# Design review: a minibinder for an EVE domain-containing protein

The target was an EVE domain-containing protein from Actinomycetes.

Target sequence: MESYLLVVGDREALGWILTERRTAFPSAGRSEVAALRPGDELFLYTTRGCFKNPTRDRGRIIGIATAAGPVTPLDEPARFGDRTFPVGCRLDLGDVAPFGRGLELAPLVPRLSAFDGAGDAWSIRLRRPLVHLPDADADRIRARLDDVTGPGNLGEYTRWYAASSTR

Starting binder: DREALRRRDLRALRRLRRVILSLRDVPDAKRKEEAFREAIVALAALNNSSDFTEEDRAFLRRALRLARAAYYEVRRAAQ

Folding the sequences together gives this model.
Amino acid sequence: MESYLLVVGDREALGWILTERRTAFPSAGRSEVAALRPGDELFLYTTRGCFKNPTRDRGRIIGIATAAGPVTPLDEPARFGDRTFPVGCRLDLGDVAPFGRGLELAPLVPRLSAFDGAGDAWSIRLRRPLVHLPDADADRIRARLDDVTGPGNLGEYTRWYAASSTR
Amino acid sequence: DREALRRRDLRALRRLRRVILSLRDVPDAKRKEEAFREAIVALAALNNSSDFTEEDRAFLRRALRLARAAYYEVRRAAQ
């Protein structure tokens, strides 16, 4: 089984993921999306701009999900802003950190081999839907997430999706 | 009818838990690794598709954590 960062840059999309217990991708053609298998772990990464406050927010890993099925075409493509996401998979969601208490990625980068050789430009490697994590990286992140995740926090991330769906 | 579907899912969950616990006795490391992977996938799919209480979901999360720890232990030992 493999581990990935699932990169989420949009709070409406995050709310959809956590409410509907699935994720979506802009294309099946990306190698990481094509490689994703049921049982793989997806570390939920919210980008610095995910909540539309990039000058104050940090990129954070908020929890872990398990791919509960294969990546297949969605019966109805997911849409967030101008973008359409035609393929996806179901997720089994773990607990998440309270809003604003997720694990900051930037301080961990020097200790993660997934970013070896990236230097100060490490954030460029996050310009994709999935980023593979070697086992040692995944173990390090998982251990730290156990300290900050707990039950009852999912609703703190879903208000922007609920507001959009009432339109 | 909905209650009957939930009972079926709970029976499947109990069966999967038994399978996970018995996998410690599988002698071949590669077969053991694949068996844990299959159990993890089945647990994830079951929890996603089923209408469980929070108590049942907490049980599933514990079972999944146990299965993953065992999987990584077997995977590391095979290297």

All structures and binding outcomes here were predicted by computation, and none came from an assay.

## Helix 3 and the target's acidic residues

Step 1 made four mutations in the starting binder, the initial reference: R to H at position 61, R to L at 68, R to E at 75 and R to K at 76. Together they were predicted to destabilize the complex severely. The arginines had formed salt bridges with the target: R61 with D95, R68 with E41, R75 with E2 and D135, and R76 with D139. The variant could not be placed reliably, plausibly because it offered this acidic surface much less positive charge.

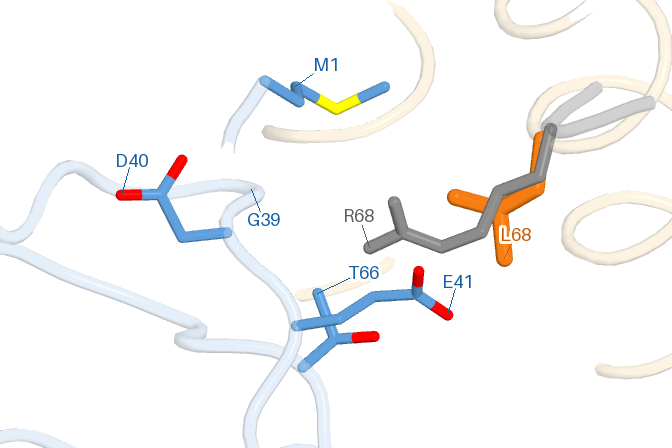
R to L at position 68, overlaid on the reference pose, with the old side chain gray, the new one orange and target residues, including E41 and T66, blue. Here and below, any dashes link polar atoms that lie close in one sampled model; a bond that most other predictions lack is treated as absent in the text.

## Helix 2 near target A68

Step 2 paired N to W at position 48 with R to K at 68, and predicted binding diminished sharply. Binder N48 had hydrogen-bonded to the backbone of target R21 and L91, while R68 had engaged target G39, E41 and T66. No dependable pose emerged. Tryptophan may have been too bulky, or lysine unable to reproduce arginine's hydrogen bonds.

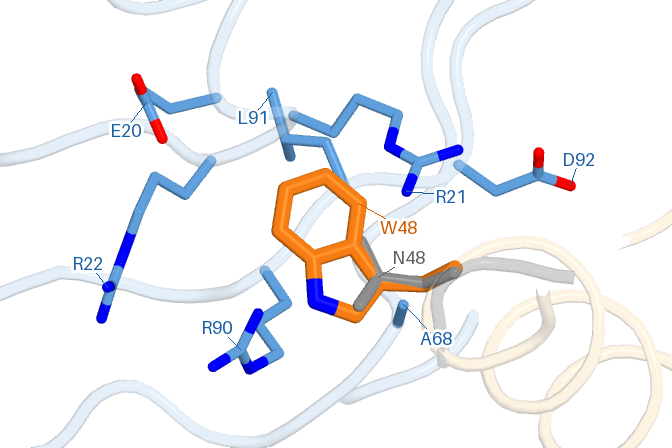
N to W at position 48, overlaid on the reference pose near target R21, A68 and L91.

Step 3, A to F at position 44, was predicted to destabilize the complex greatly on its own. The alanine's methyl group had rested against target T66 and A68. With phenylalanine the binder's placement became uncertain, suggesting too little room for a ring.

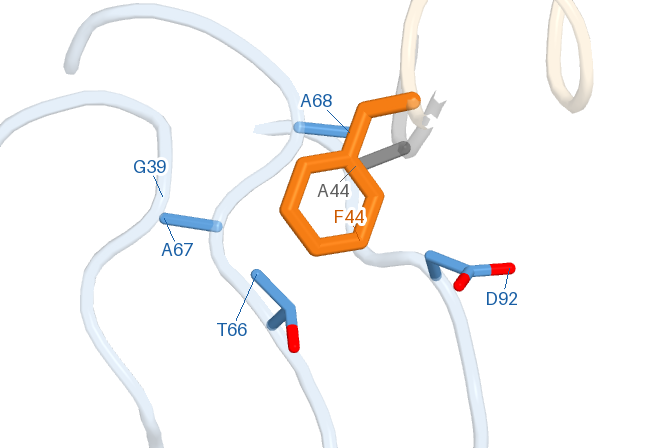
A to F at position 44, beside target T66, A68 and D92.

Step 4 combined A to L at position 44 with Y to R at 71 and was predicted to diminish binding steeply. It replaced both the closely packed alanine and a tyrosine that had lain against target M1 and hydrogen-bonded to its backbone. No convincing arrangement remained. Crowding at 44 was again plausible, although either mutation could have been responsible.

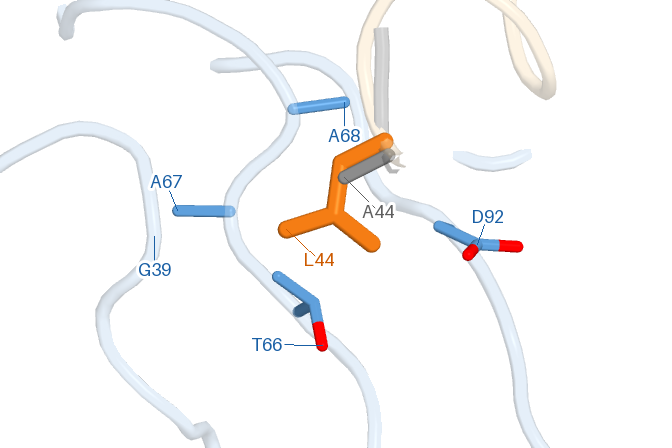
A to L at position 44, superimposed on the reference pose near target T66 and A68.

## Across helices 2 and 3

Step 5 introduced R to H at position 57, R to Q at 61, Y to T at 72 and R to I at 75. The modelled complex was strongly destabilized, with no trustworthy pose. Removing binder R57 might have eased repulsion from target R21, but the other replacements gave up salt bridges to target D95, E2 and D135 and a hydrogen bond to E41. Those losses probably outweighed any relief.

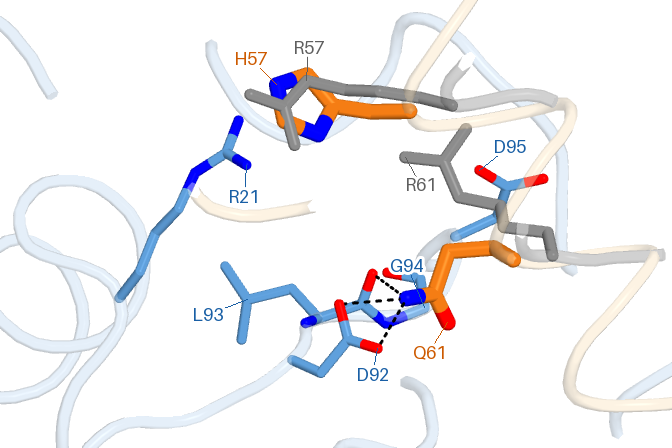
R to Q at position 61 and R to H at 57, with target R21 and D95.

Step 6 made F to Y at position 36 and L to K at 64. The pair was predicted to boost binding greatly and became the reference. Binder L64 had only grazed target T66 and D92, whereas K64 hydrogen-bonded to T66 and formed a salt bridge with D92. An amine seemed better suited than a hydrocarbon to that polar patch. Neither residue at 36 made lasting target contact, but the mutations were not tested separately.

Elsewhere, binder R37 gained a salt bridge to target D40, and binder A44 shifted its packing from target T66 to D92. Binder N48 lost its contacts with target R21 and A68.

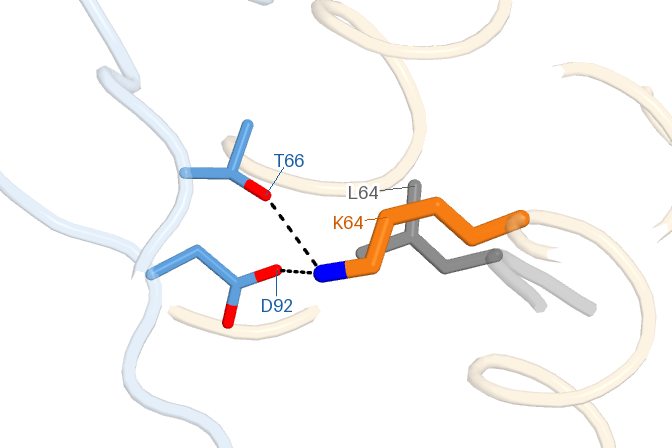
L to K at position 64, with target T66 and D92.

Step 7 brought I to Q at position 40, A to Q at 44, K to R at 64 and Y to V at 71, and was predicted to destabilize the complex severely. Binder I40 and Y71 had both leaned on target M1, and A44 on target A68 and D92. The new contacts could not be established. Arginine preserved the charge at 64, so crowding at 44 or poorer packing around M1 seemed likelier causes.

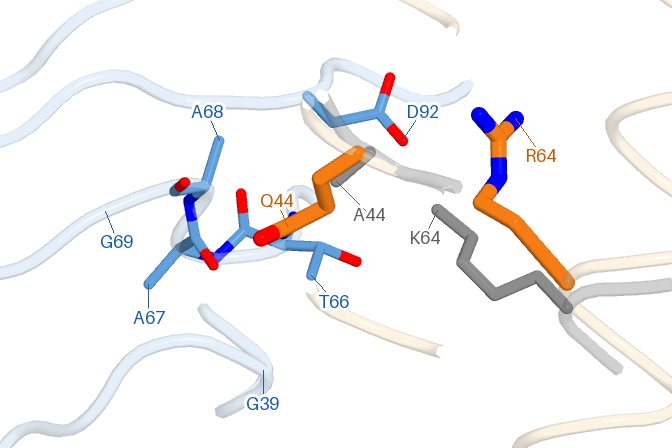
A to Q at position 44 and K to R at 64, overlaid on the reference pose near target T66, A68 and D92.

Step 8 comprised N to D at position 47, E to D at 55, R to K at 68 and Y to E at 72. Predicted binding was greatly diminished, leaving no reliable pose. Binder N47 had hydrogen-bonded to target D92 and Y72 had touched target D135, so the new carboxylates may have been repelled. Lysine also put R68's hydrogen bonds at risk, while binder E55 had held no steady contact.

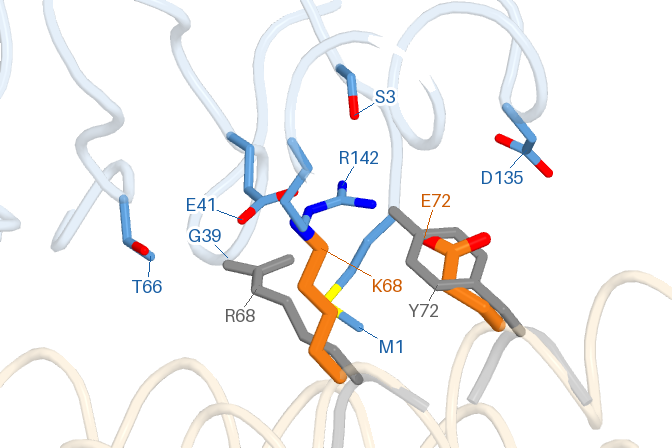
R to K at position 68 and Y to E at 72, overlaid on the reference pose near target E41, T66 and D135.

## The margins of helix 2 and the middle of helix 3

Step 9, A to V at position 39, was predicted to destabilize the complex strongly. Neither residue consistently touched the target. Binder N48 lost its hydrogen bond to the target L91 backbone, while Y72 gained contacts with target E41 and R142, and Q79 with target D135. Branched valine may have disturbed the binder's helix packing and shifted the interface indirectly.

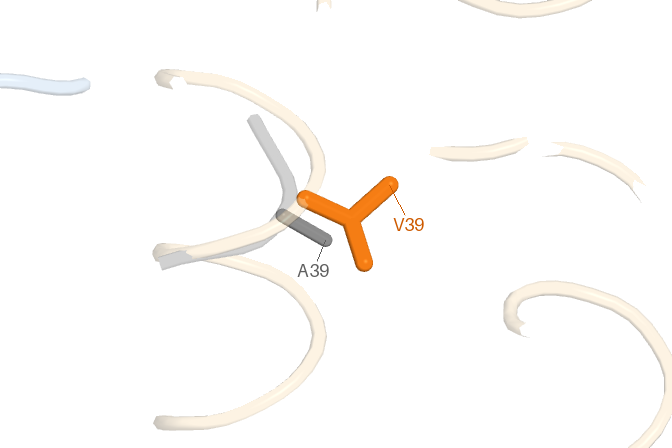
A to V at position 39, with no target residue close enough to draw.

In step 10, K to A at position 64 and R to M at 68 were predicted to diminish binding drastically. Both original side chains had hydrogen-bonded to target T66, and they had formed salt bridges with target D92 and E41, respectively. Nonpolar replacements could supply neither kind of interaction, which probably explained the lack of a credible pose.

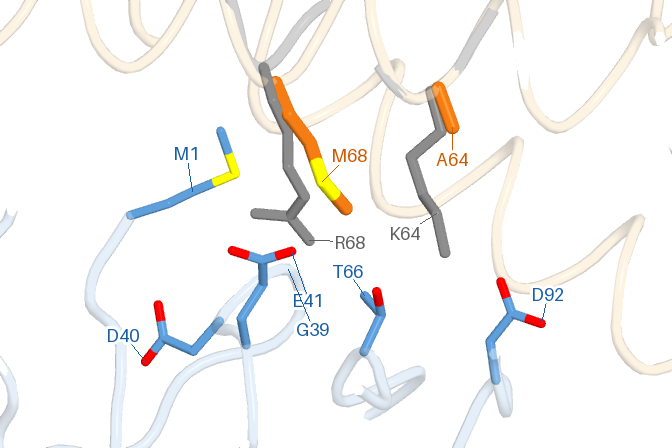
R to M at position 68 and K to A at 64, superimposed on the reference pose near target E41, T66 and D92.

Step 11, E to R at position 33, was predicted to stabilize the complex and was carried into the reference. Neither side chain held a steady target contact, so direct interactions did not explain the gain. A more positive binder may have better complemented the acidic site.

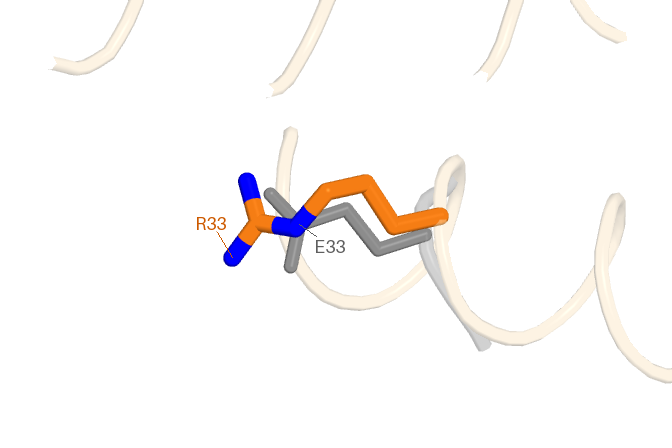
E to R at position 33, with no target residue within drawing range.

Step 12 made K to E at position 30 and Y to F at 36, which diminished predicted binding. Neither position engaged the target steadily before or after, yet binder R37 lost its salt bridge to target D40, and Y72 its packing against target D135. The charge reversal, the missing tyrosine hydroxyl or both could have mattered.

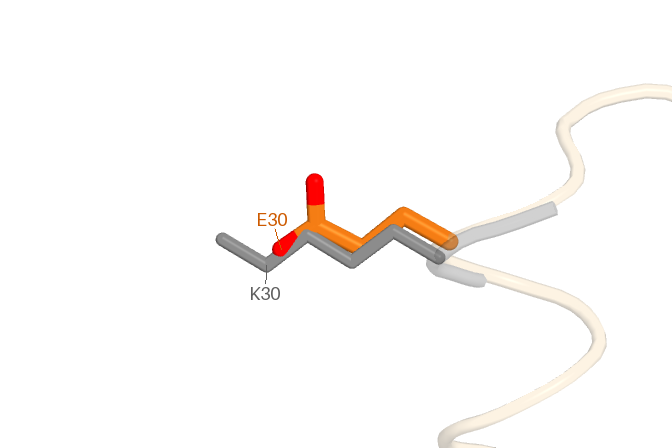
K to E at position 30, with no target residue near enough to show.

Step 13 repeated A to V at position 39 on the updated reference and was again predicted to destabilize the complex strongly. The position still lacked steady target contact. Binder N48 and K64 lost their hydrogen bonds to target L91 and T66, respectively, and Y72 exchanged target D135 for E41 and R142. The recurring shifts at 48 and 72 supported an indirect effect.

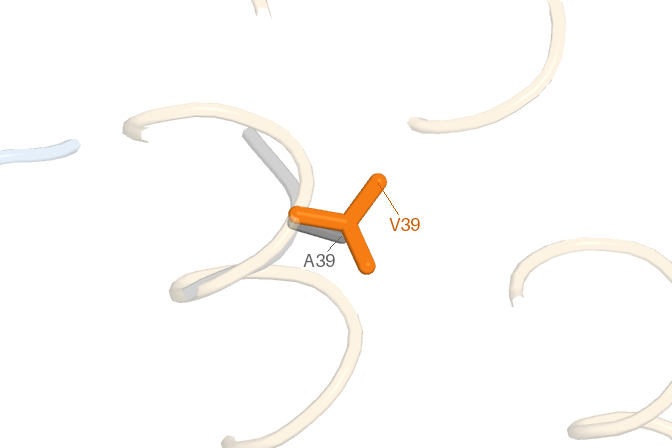
A to V at position 39, without any target residue close enough to appear.

## Helices 1 and 3 and the target helix around D139

Step 14 combined R to E at position 18, F to R at 59, L to V at 60 and Y to R at 72. The set was predicted to boost binding and became the reference. Binder R72 kept the tyrosine's packing against target D135 and added a salt bridge to D139, despite approaching the like charge of target R142. Positions 18, 59 and 60 had no lasting target contacts in either design.

Binder I40 also gained packing against target G39, and E54 against target P151, while R65 came near target R142. The new salt bridge was a plausible contributor, but no variant isolated it.

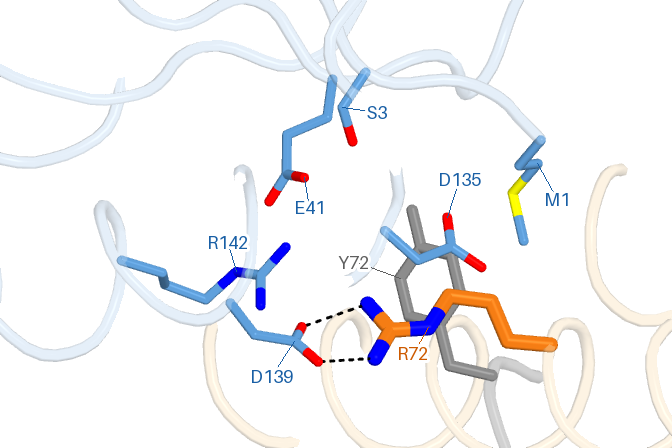
Y to R at position 72, with target D135, D139 and R142.

## Around target M1 and R37

Step 15 introduced R to E at position 37, A to P at 44, N to F at 48 and Y to I at 71. The predicted complex was severely destabilized and its geometry uncertain. Binder R37 had bonded to target D40 and the P38 backbone, N48 to the target L91 backbone, and Y71 to that of target M1. Besides endangering these bonds, the mutations may have repelled D40 through glutamate and distorted helix 2 through proline.

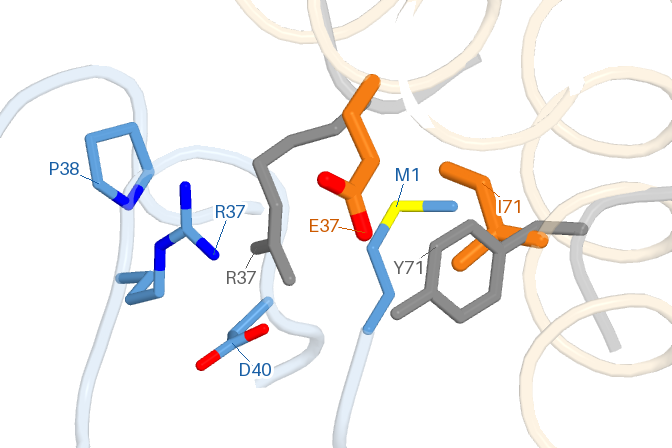
R to E at position 37 and Y to I at 71, overlaid on the reference pose near target M1, P38 and D40.

Step 16 made E to Y at position 34, R to T at 37, K to D at 64 and R to M at 72, and was predicted to diminish binding greatly. The original residues had formed salt bridges with target R37, D40, D92 and D139, respectively. No reliable placement was found, plausibly because those pairings vanished and binder D64 would have faced another acid.

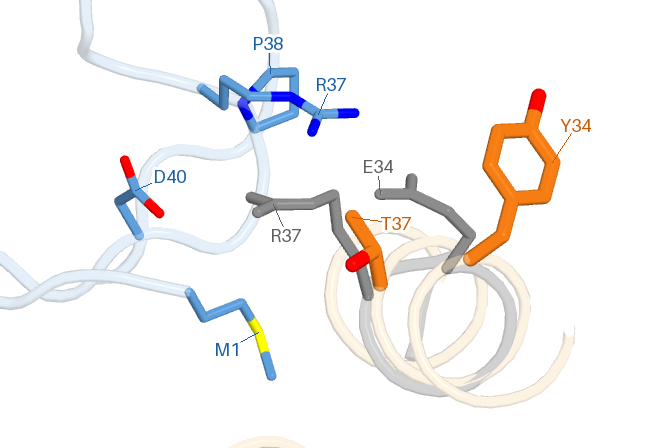
R to T at position 37 and E to Y at 34, overlaid on the reference pose near target R37 and D40.

## The whole interface

The best design came from step 14 and retained the mutations of steps 6 and 11. Together, these changes were predicted to boost binding greatly over the start.

Final binder: DREALRRRDLRALRRLREVILSLRDVPDAKRKREAYREAIVALAALNNSSDFTEEDRARVRRAKRLARAAYREVRRAAQ

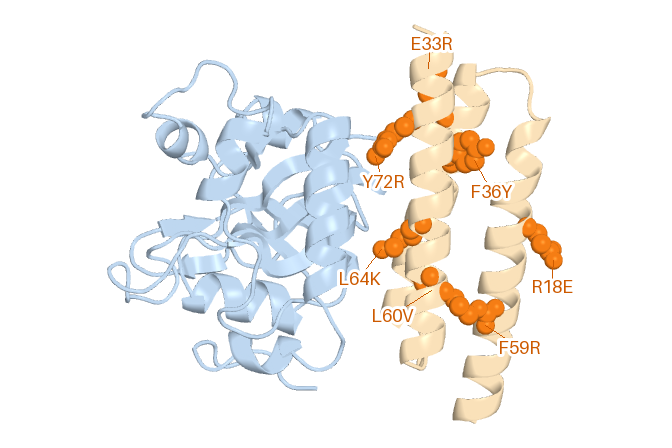
The final complex, with the target pale blue, the binder pale orange and side chains that differ from the start as orange spheres.

The predictions favored long, positive binder side chains facing target acids: R37 at D40, R61 at D95, K64 at D92, R65 at D146, R68 at E41, R72 at D139, and R75 at E2 and D135. Binder E34 supplied the opposite pairing with target R37. Most of these preferences were inferred from contacts and grouped mutations.

The favored binder also kept hydrophobic I40 and aromatic Y71 against target M1, V41 against target P38, and compact, neutral hydrogen-bonding residues at 47 and 48 for target D92 and L91. Single mutations supported alanine at 39 and 44, and arginine over glutamate at 33. The predictions argued against bulk at 44 or 48, valine at 39, loss of the interface's positive charges, and acids placed opposite the target's own.